Designing an antibody Fv against an HTH HARE-type domain

The target is an HTH HARE-type domain-containing protein from Actinomycetes.

Target sequence: MPMPPPKASTEGPRDRQVFHEMGQIVRALEARGPQPVDELRSLVGADFWEGDRFESALAFAIADGLVHRGPGGVISPSG

Starting Fv, numbered sequentially along each chain: VH: EVQLVESGGGLVQPGRSLRLSCAASGFDFDYSKMNWVRQAPGKGLEWVSGIYSFGGITSYADSVQGRFTISRDNGKNSLYLQMNSLRAEDTALYFCAKSIIYFEERGALDVWGQGTMVTVSS VL: QSELTQPRSVSGSPGQSVTISCTGSSSILGAGSLVHWYQQHPGKAPKLLISGNSYRESGVPDRFSGSKSGNTASLTISGLQAEDEADYYCQSYVASNRKYVFGTGTDVTVL

A model of the two together, with the target as the first chain:
């Protein structure tokens, strides 16, 4: 299980990296359309990301309404 | 120091257009979610529009959808609001504001400008 | 309508406590939502006071506290002081449509 994110912080290097990773997820879905989570992970190259960073970035993208998780675990851009 | 400075307000007739600008400094504008919020004289705050730095993702209040267009130029650290088909009810002080999008503070607006006044009157 | 309802005004004497409610539908204030509070003095921009339901922003006195239960958030000012006389707004973010929703605003008067 990924650890929950730390208590909220102002802007810093970690915040910029999370922002960048969220952008990669959104751009991949804009280019390729809805994807199962495992395919999306592969598309953004997340096998080379540290630990649970993909899961965290995806969780924030969902929480912000940028993408959504649908049936079967398919991730879609939000319209 | 983190700063947002709005400009471009003024007096304009109904049906006309106006473009607001917001100059940002003191934070990494390229990694931001930015908003316009307005306040009619003597009234409360009303969110108008928001934009991410990535993906061209925007959102609008129902009251301005189709009439207003939010945009940004990351190279100039600037946020814009193109306001078309202006109505008397668009009269307000327009603020530029930065979102927090991570962790427990997500969804808050932590940095505000001082606003630029738009008056739509015959 | 998507709205967060606040009392129009509250008042208190110096040293007393006042509480401002913020009520909305479950689509705005339901489980997992976060409520933020702003203070606005006349002629000034709003200032973020409380974020994430209960976290005071840097420099905000500890007499300001926030909480959320059910579809109601509350801001409490304990030990009311003259400089607390201002307008106060709650606000939430609705992820399903990416819209920000402000409360109707509360005028706090120090007697």
């Amino acid at each position: 299980m990924p650890m929950p994110p730390p208590k909220a912080s102002t802007e810093g290097p970690r915040d910029r990296q999370v922002f960048h990773e969220m952008g990669q997820i959104v751009r991949a879905l804009e280019a390729r359309g809805p994807q199962p989570v495992d395919e999306l992970r592969s598309l953004v190259g997340a096998d080379f990301w540290e630990g649970d960073r993909f899961e965290s970035a995806l969780a924030f993208a969902i929480a912000d309404g940028l993408v959504h998780r649908g049936p079967g675990g398919v991730i879609s851009p939000s319209g | 120091e983190v700063q947002l400075v709005e400009s471009g307000g003024g007096l304009v007739q109904p049906g006309r257009s106006l473009r607001l600008s917001c100059a940002a400094s003191g934070f990494d504008f390229d990694y931001s979610k930015m908003n316009w919020v307005r306040q009619a004289p003597g009234k409360g705050l009303e969110w108008v529009s928001g934009i991410y730095s990535f993906g061209g993702i925007t959102s609008y209040a129902d009251s301005v959808q189709g009439r207003f267009t939010i945009s940004r130029d990351n190279g100039k650290n600037s946020l814009y609001l193109q306001m078309n088909s202006l109505r008397a009810e668009d009269t307000a002080l327009y603020f530029c504001a930065k979102s927090i999008i991570y962790f427990e503070e997500r969804g808050a607006l932590d940095v505000w400008g001082q606003g630029t006044m738009v008056t739509v009157s015959s | 309508q998507s709205e967060l309802t606040q009392p129009r005004s509250v008042s208190g004497s110096p040293g007393q406590s006042v509480t401002i409610s913020c009520t909305g539908s479950s689509s705005i204030l339901g489980a997992g939502s976060l409520v933020h509070w702003y203070q606005q003095h006349p002629g000034k921009a709003p200032k973020l006071l409380i974020s994430g339901n209960s976290y005071r922003e840097s420099g905000v006195p500890d007499r300001f506290s926030g909480s959320k239960s059910g579809n109601t958030a509350s801001l409490t000012i304990s030990g009311l002081q003259a400089e607390d006389e201002a307008d106060y707004y709650c606000q939430s973010y609705v992820a399903s449509n990416r819209k920000y929703v402000f409360g109707t605003g509360t005028d706090v008067t120090v007697l």

All structures and outcomes here are computed predictions that no measurement has verified.

Is the Fv predicted to bind the target better with heavy-chain I101M?

Result: Yes, better. In CDR-H3, isoleucine rests against target F19. Methionine keeps that contact, reaches target E11, M22 and F60, and makes a backbone hydrogen bond to E11. Its longer, flexible side chain probably fits this largely hydrophobic patch more fully. Heavy-chain Y31 also gains contact with target H20, and heavy-chain R106 with target F60. This candidate becomes the incumbent, the design on which further mutations are made.

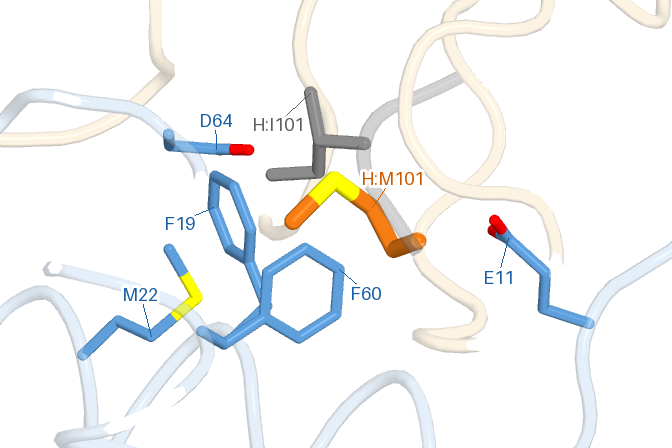
Heavy-chain I101M, with the old side chain gray, the new one orange, and target E11, F19, M22 and F60 blue. These views use one predicted model apiece and draw its polar contacts as dashes; only those that persist from model to model count as bonds in the text.

Is heavy-chain F54L with light-chain Y55V expected to be affinity-enhancing or affinity-reducing?

Result: Expected to be strongly reducing. Heavy-chain F54, in CDR-H2, lies against target F19, M22, G23, V26 and L66, whereas light-chain Y55, in CDR-L2, only grazes target P4. The candidate cannot be placed reliably on the target. Losing the phenylalanine ring is the likelier cause, though neither mutation is tested alone. Both are dropped.

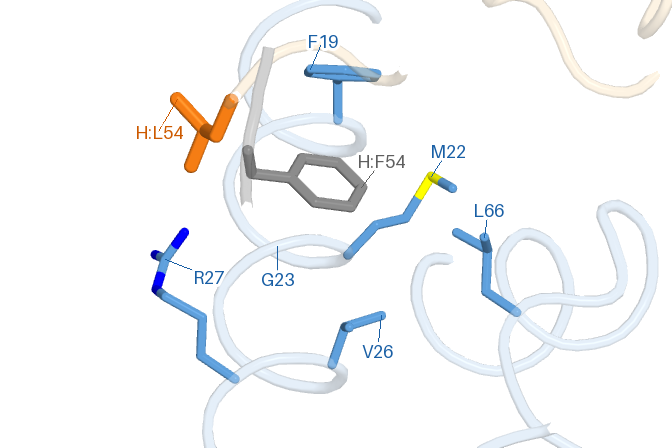
Heavy-chain F54L laid onto the incumbent's pose, with target F19, M22, V26 and L66.

How does heavy-chain F103P classify in prediction: affinity-enhancing, affinity-reducing or neutral?

Result: Strongly affinity-reducing. The CDR-H3 phenylalanine covers target A59, F60 and A63, and with proline no convincing complex emerges. Proline offers less hydrophobic surface and constrains the backbone, and either could be responsible. The incumbent stands.

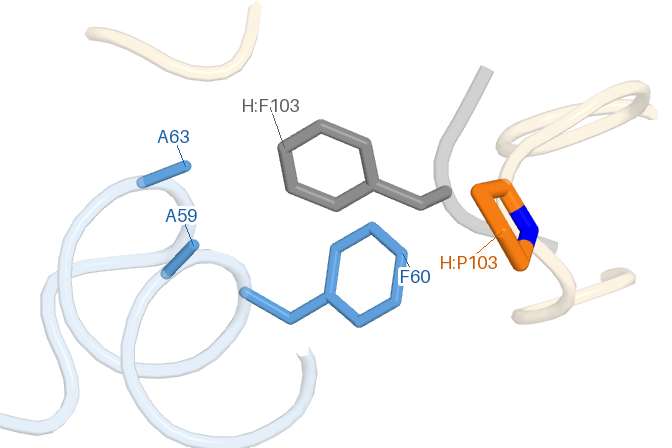
Heavy-chain F103P with target A59, F60 and A63.

What is the modelled verdict on heavy-chain E105R: tighter, looser or the same binding?

Result: Tighter. The CDR-H3 glutamate forms a salt bridge with target K7, while arginine lies against target S9 and hydrogen-bonds to its backbone. Heavy-chain Y102 gains contact with target A8, and light-chain E57 loses its own bridge to target K7. The new fit along this target loop apparently outweighs the lost charge pairs. E105R joins the incumbent.

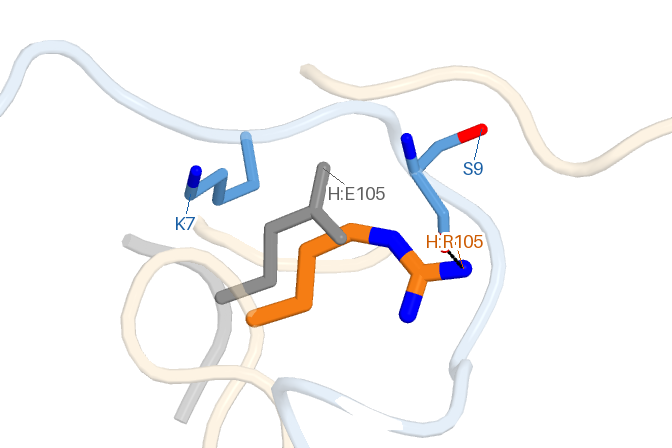
Heavy-chain E105R with target K7 and S9.

Does heavy-chain F54H weaken predicted binding?

Result: Yes, greatly. Phenylalanine's contacts with target F19, M22, G23, V26 and L66 give way to an uncertain placement. Histidine keeps a ring, but is probably too small and polar for this hydrophobic surface. The phenylalanine stays.

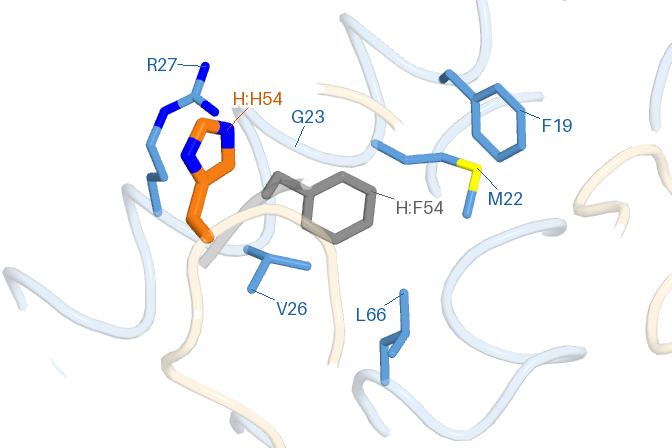
Heavy-chain F54H with target F19, M22, V26 and L66.

Is the Fv predicted to bind better with heavy-chain G55A and Y102S?

Result: Yes, better. In CDR-H2, glycine skims target E30, and alanine also brushes target V26 and R27. In CDR-H3, tyrosine contacts target A8, S9 and D15 and hydrogen-bonds to the backbone of target K7 and A8, while serine only grazes target D15 and F60. Heavy-chain F103 also loses its packing against target A63, as does light-chain R98 against target G65. These contacts do not explain the gain, and neither mutation can be credited alone. Both are carried forward.

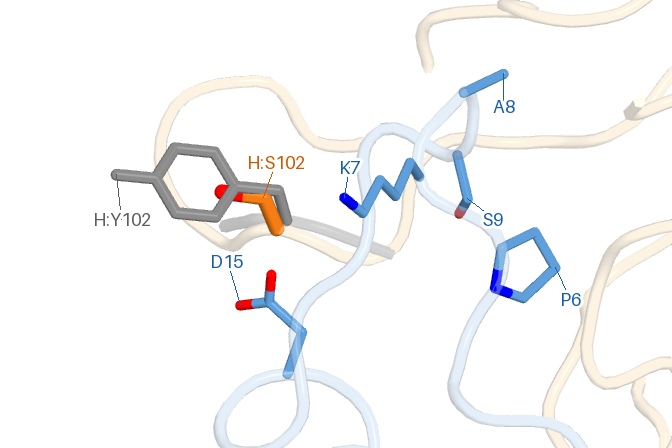
Heavy-chain Y102S with target K7, A8, S9 and D15.

Is heavy-chain D110A expected to enhance or reduce affinity?

Result: Expected to do neither. This CDR-H3 aspartate hardly meets target T10, and alanine hardly meets target S9, so there seems little to lose. The incumbent is unchanged.

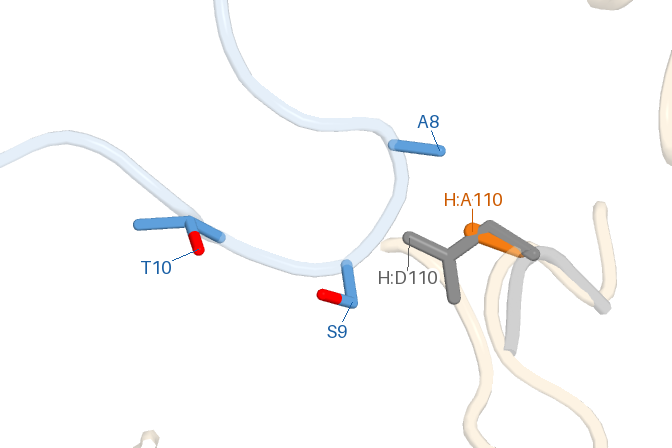
Heavy-chain D110A with target A8, S9 and T10.

Is the candidate with heavy-chain D28E and K33S computed to be affinity-enhancing, affinity-reducing or neutral?

Result: Strongly affinity-reducing. Both sit in CDR-H1. The longer glutamate turns a glancing contact with target R16 into packing, and lysine and serine alike only graze target F19. Light-chain R98 regains its packing on target G65. None of this explains the loss. The lysine forms a salt bridge with target D64 in the starting design, so its charge may still matter, but the pairing leaves that unproven. Neither mutation is kept.

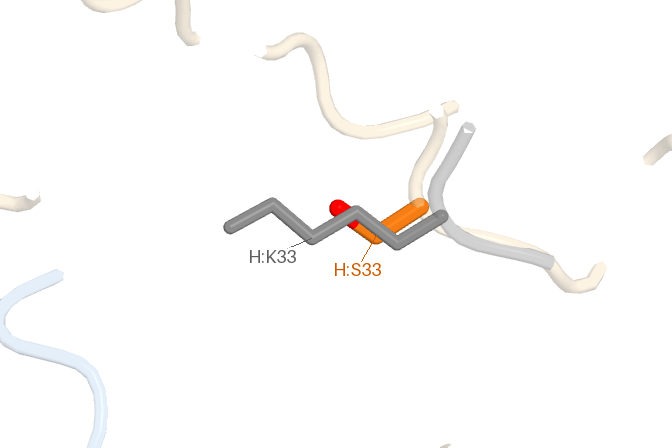
Heavy-chain K33S, with no target residue near enough to draw.

What is the predicted verdict on heavy-chain S53D: tighter, looser or the same?

Result: Looser. Serine and aspartate at this CDR-H2 position both make only faint contact with target F19, so the contacts offer no clear cause. A charge beside the hydrophobic patch may be costly to strip of water. Serine stays.

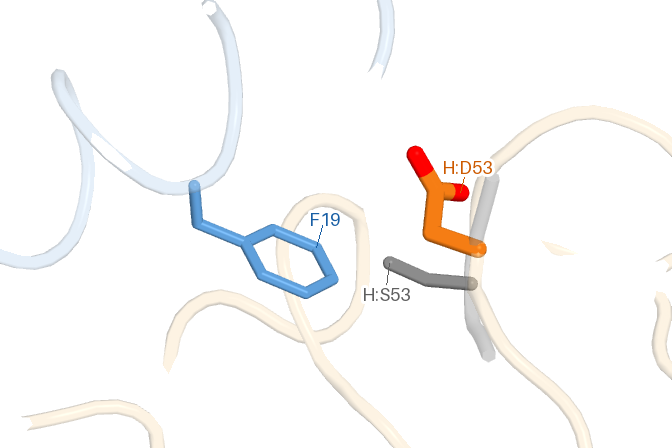
Heavy-chain S53D with target F19.

Does heavy-chain Y31T weaken modelled binding?

Result: No, binding looks unaffected. The CDR-H1 tyrosine spans target R16, F19 and H20, while the shorter threonine keeps only F19. The other contacts therefore seem dispensable. With no gain, the incumbent stands.

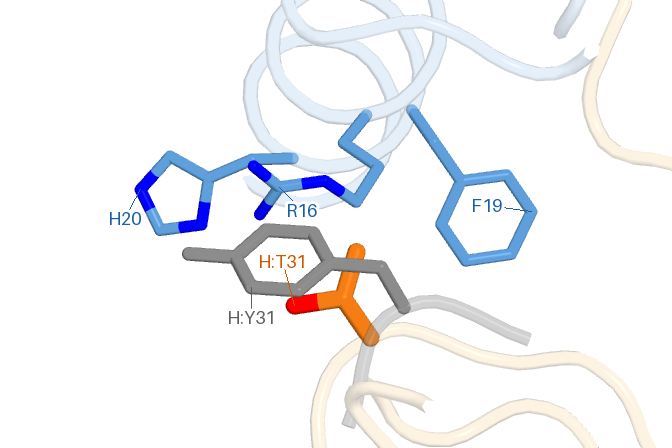
Heavy-chain Y31T with target R16, F19 and H20.

Is the Fv expected to bind better with heavy-chain S102D?

Result: No, worse. The CDR-H3 serine lightly touches target D15 and F60, and aspartate puts a negative charge close to that of D15. Repulsion is the likely cause, one that the uncharged tyrosine and serine both avoid. The mutation is dropped.

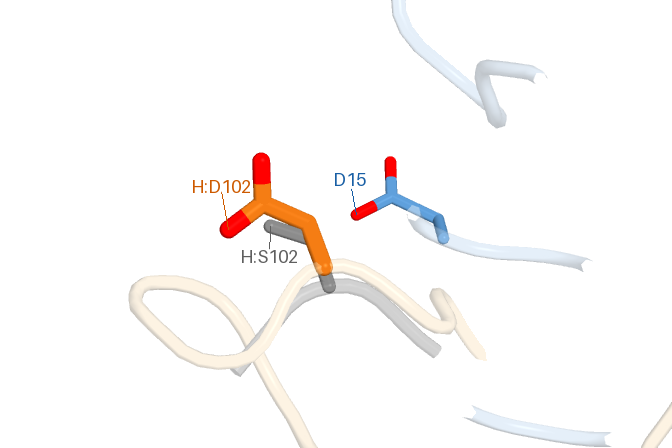
Heavy-chain S102D with target D15.

Is heavy-chain F27I expected to be affinity-enhancing or affinity-reducing?

Result: Expected to be neither. This CDR-H1 position has no lasting contact with the target in either form. Neighbouring heavy-chain D28 gains a salt bridge to target R16 without evident benefit. The incumbent remains.

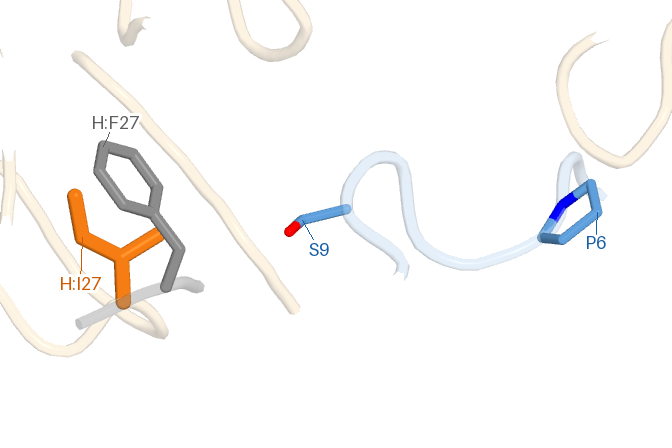
Heavy-chain F27I with target P6 and S9.

How does light-chain E57L classify in prediction: affinity-enhancing, affinity-reducing or neutral?

Result: Neutral. In the incumbent, this CDR-L2 glutamate has no consistent target partner. Leucine reaches target T10, but a hydrophobic contact with a small polar loop residue may be worth little. It is not adopted.

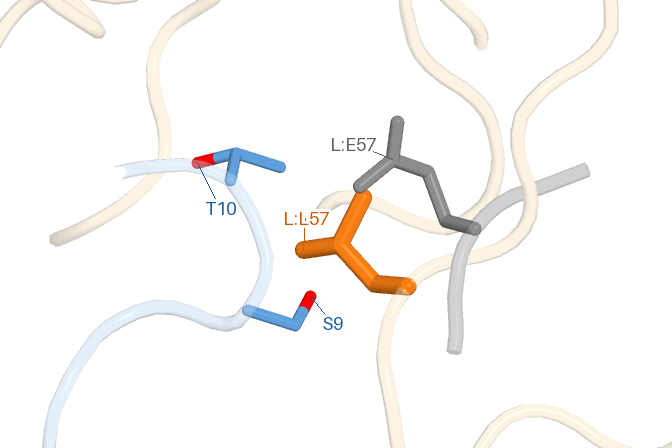
Light-chain E57L with target S9 and T10.

What is the computed verdict on heavy-chain Y31I with S53I: tighter, looser or the same?

Result: Looser. In CDR-H1, isoleucine keeps tyrosine's contact with target R16 but loses F19 and H20. In CDR-H2, the other isoleucine presses on target F19, which serine only brushes, and light-chain R98 again meets target G65. Since aspartate also fares worse at heavy-chain position 53, that site may prefer a small residue, though the F19 contact lost through Y31I could also matter. Both mutations are dropped.

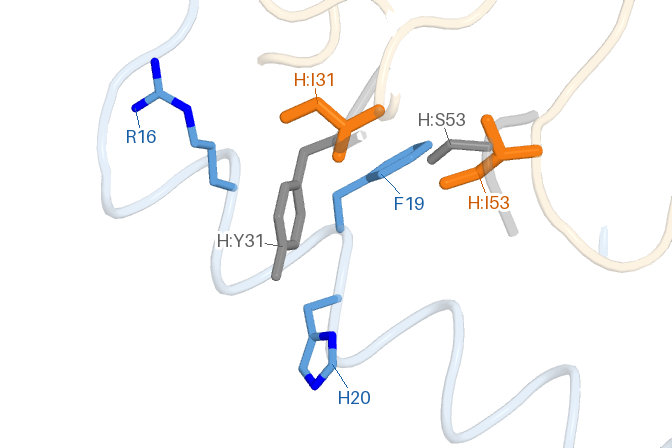
Heavy-chain Y31I and S53I with target R16, F19 and H20.

Does heavy-chain Y52H weaken predicted binding?

Result: Yes, it does. The CDR-H2 tyrosine lies against target F19, D64 and L66 and hydrogen-bonds to D64. Histidine keeps all of this except the packing on D64. Heavy-chain Y31 loses target R16, while heavy-chain K33 gains target D64 and light-chain R98 gains packing on target G65. Because the hydrogen bond survives, the larger ring's coverage probably matters. Tyrosine stays.

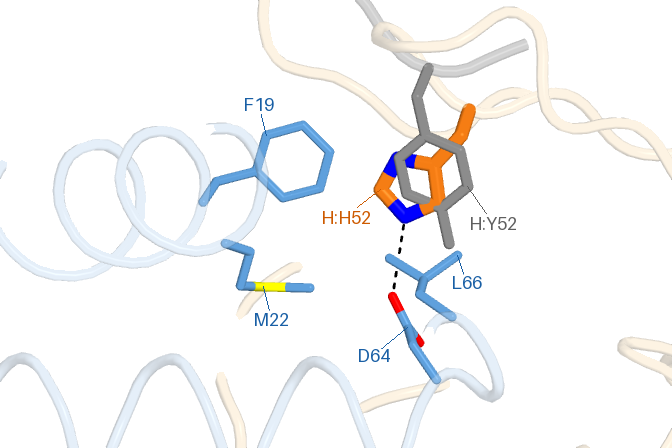
Heavy-chain Y52H with target F19, M22, D64 and L66.

Is the Fv predicted to bind better with heavy-chain R105T and D110F?

Result: No, about the same. In the incumbent, both CDR-H3 residues merely skim target T10. Threonine contacts target A8 and hydrogen-bonds to its backbone, and phenylalanine rests on target S9 and E11. Heavy-chain I100 gains packing on target E11, and light-chain R98 on target G65. The added contacts bring no clear benefit, perhaps because most involve a polar, possibly mobile loop. The incumbent holds.

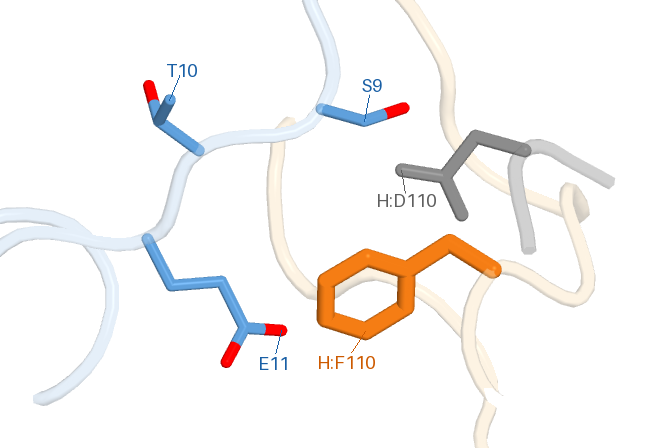
Heavy-chain D110F with target S9, T10 and E11.

Is heavy-chain Y52P with F54Y expected to enhance or reduce affinity?

Result: Expected to reduce it sharply. The two original CDR-H2 rings together cover target F19, M22, G23, V26, D64 and L66, and the candidate finds no dependable binding position. Proline removes a ring and its hydrogen bond and may distort the loop, while tyrosine brings a hydroxyl to a hydrophobic patch. Their effects cannot be separated, and neither is kept.

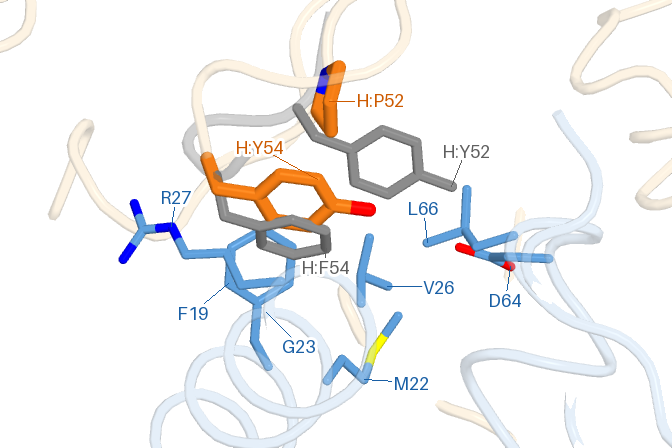
Heavy-chain Y52P and F54Y laid onto the incumbent's pose, with target F19, M22, V26, D64 and L66.

The best design carries heavy-chain G55A, I101M, Y102S and E105R. It is predicted to bind far better than the start, with moderate confidence in its modelled interface.

Final sequence: VH: EVQLVESGGGLVQPGRSLRLSCAASGFDFDYSKMNWVRQAPGKGLEWVSGIYSFAGITSYADSVQGRFTISRDNGKNSLYLQMNSLRAEDTALYFCAKSIMSFERRGALDVWGQGTMVTVSS VL: QSELTQPRSVSGSPGQSVTISCTGSSSILGAGSLVHWYQQHPGKAPKLLISGNSYRESGVPDRFSGSKSGNTASLTISGLQAEDEADYYCQSYVASNRKYVFGTGTDVTVL

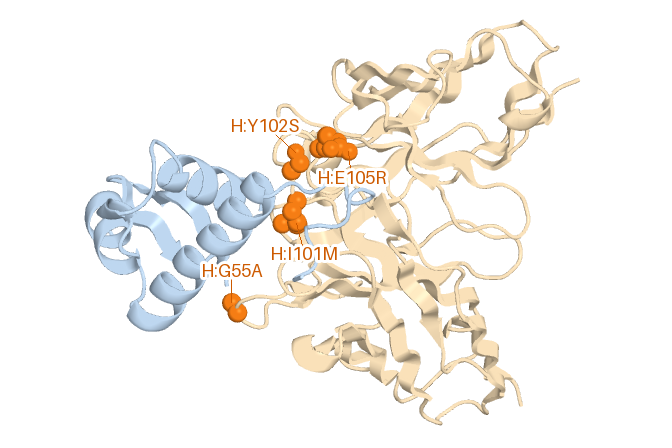
The final complex, with the target pale blue, the binder pale orange and the mutated side chains as orange spheres.

The predictions favor a binder that covers the target's hydrophobic surface around F19, M22, V26, F60 and L66. On the heavy chain, that means phenylalanine at 54, tyrosine at 52 to pack and hydrogen-bond with target D64, methionine at 101 against target F19, and phenylalanine at 103 against target A59 and F60. Heavy-chain Y31, I57 and R106 add packing, and heavy-chain K98 pairs with target E11. Light-chain Y93 hydrogen-bonds to the backbone of target D64, and light-chain R98 to that of target G65 and G79.

The predictions also favor arginine over glutamate at heavy-chain 105, and heavy-chain A55 and S102 as a pair. They disfavor replacing the aromatic residues at heavy-chain 52, 54 and 103, placing aspartate at heavy-chain 53 or 102, and combining heavy-chain D28E with K33S or Y31I with S53I. Further contacts along the target loop from A8 to E11 bring little predicted gain.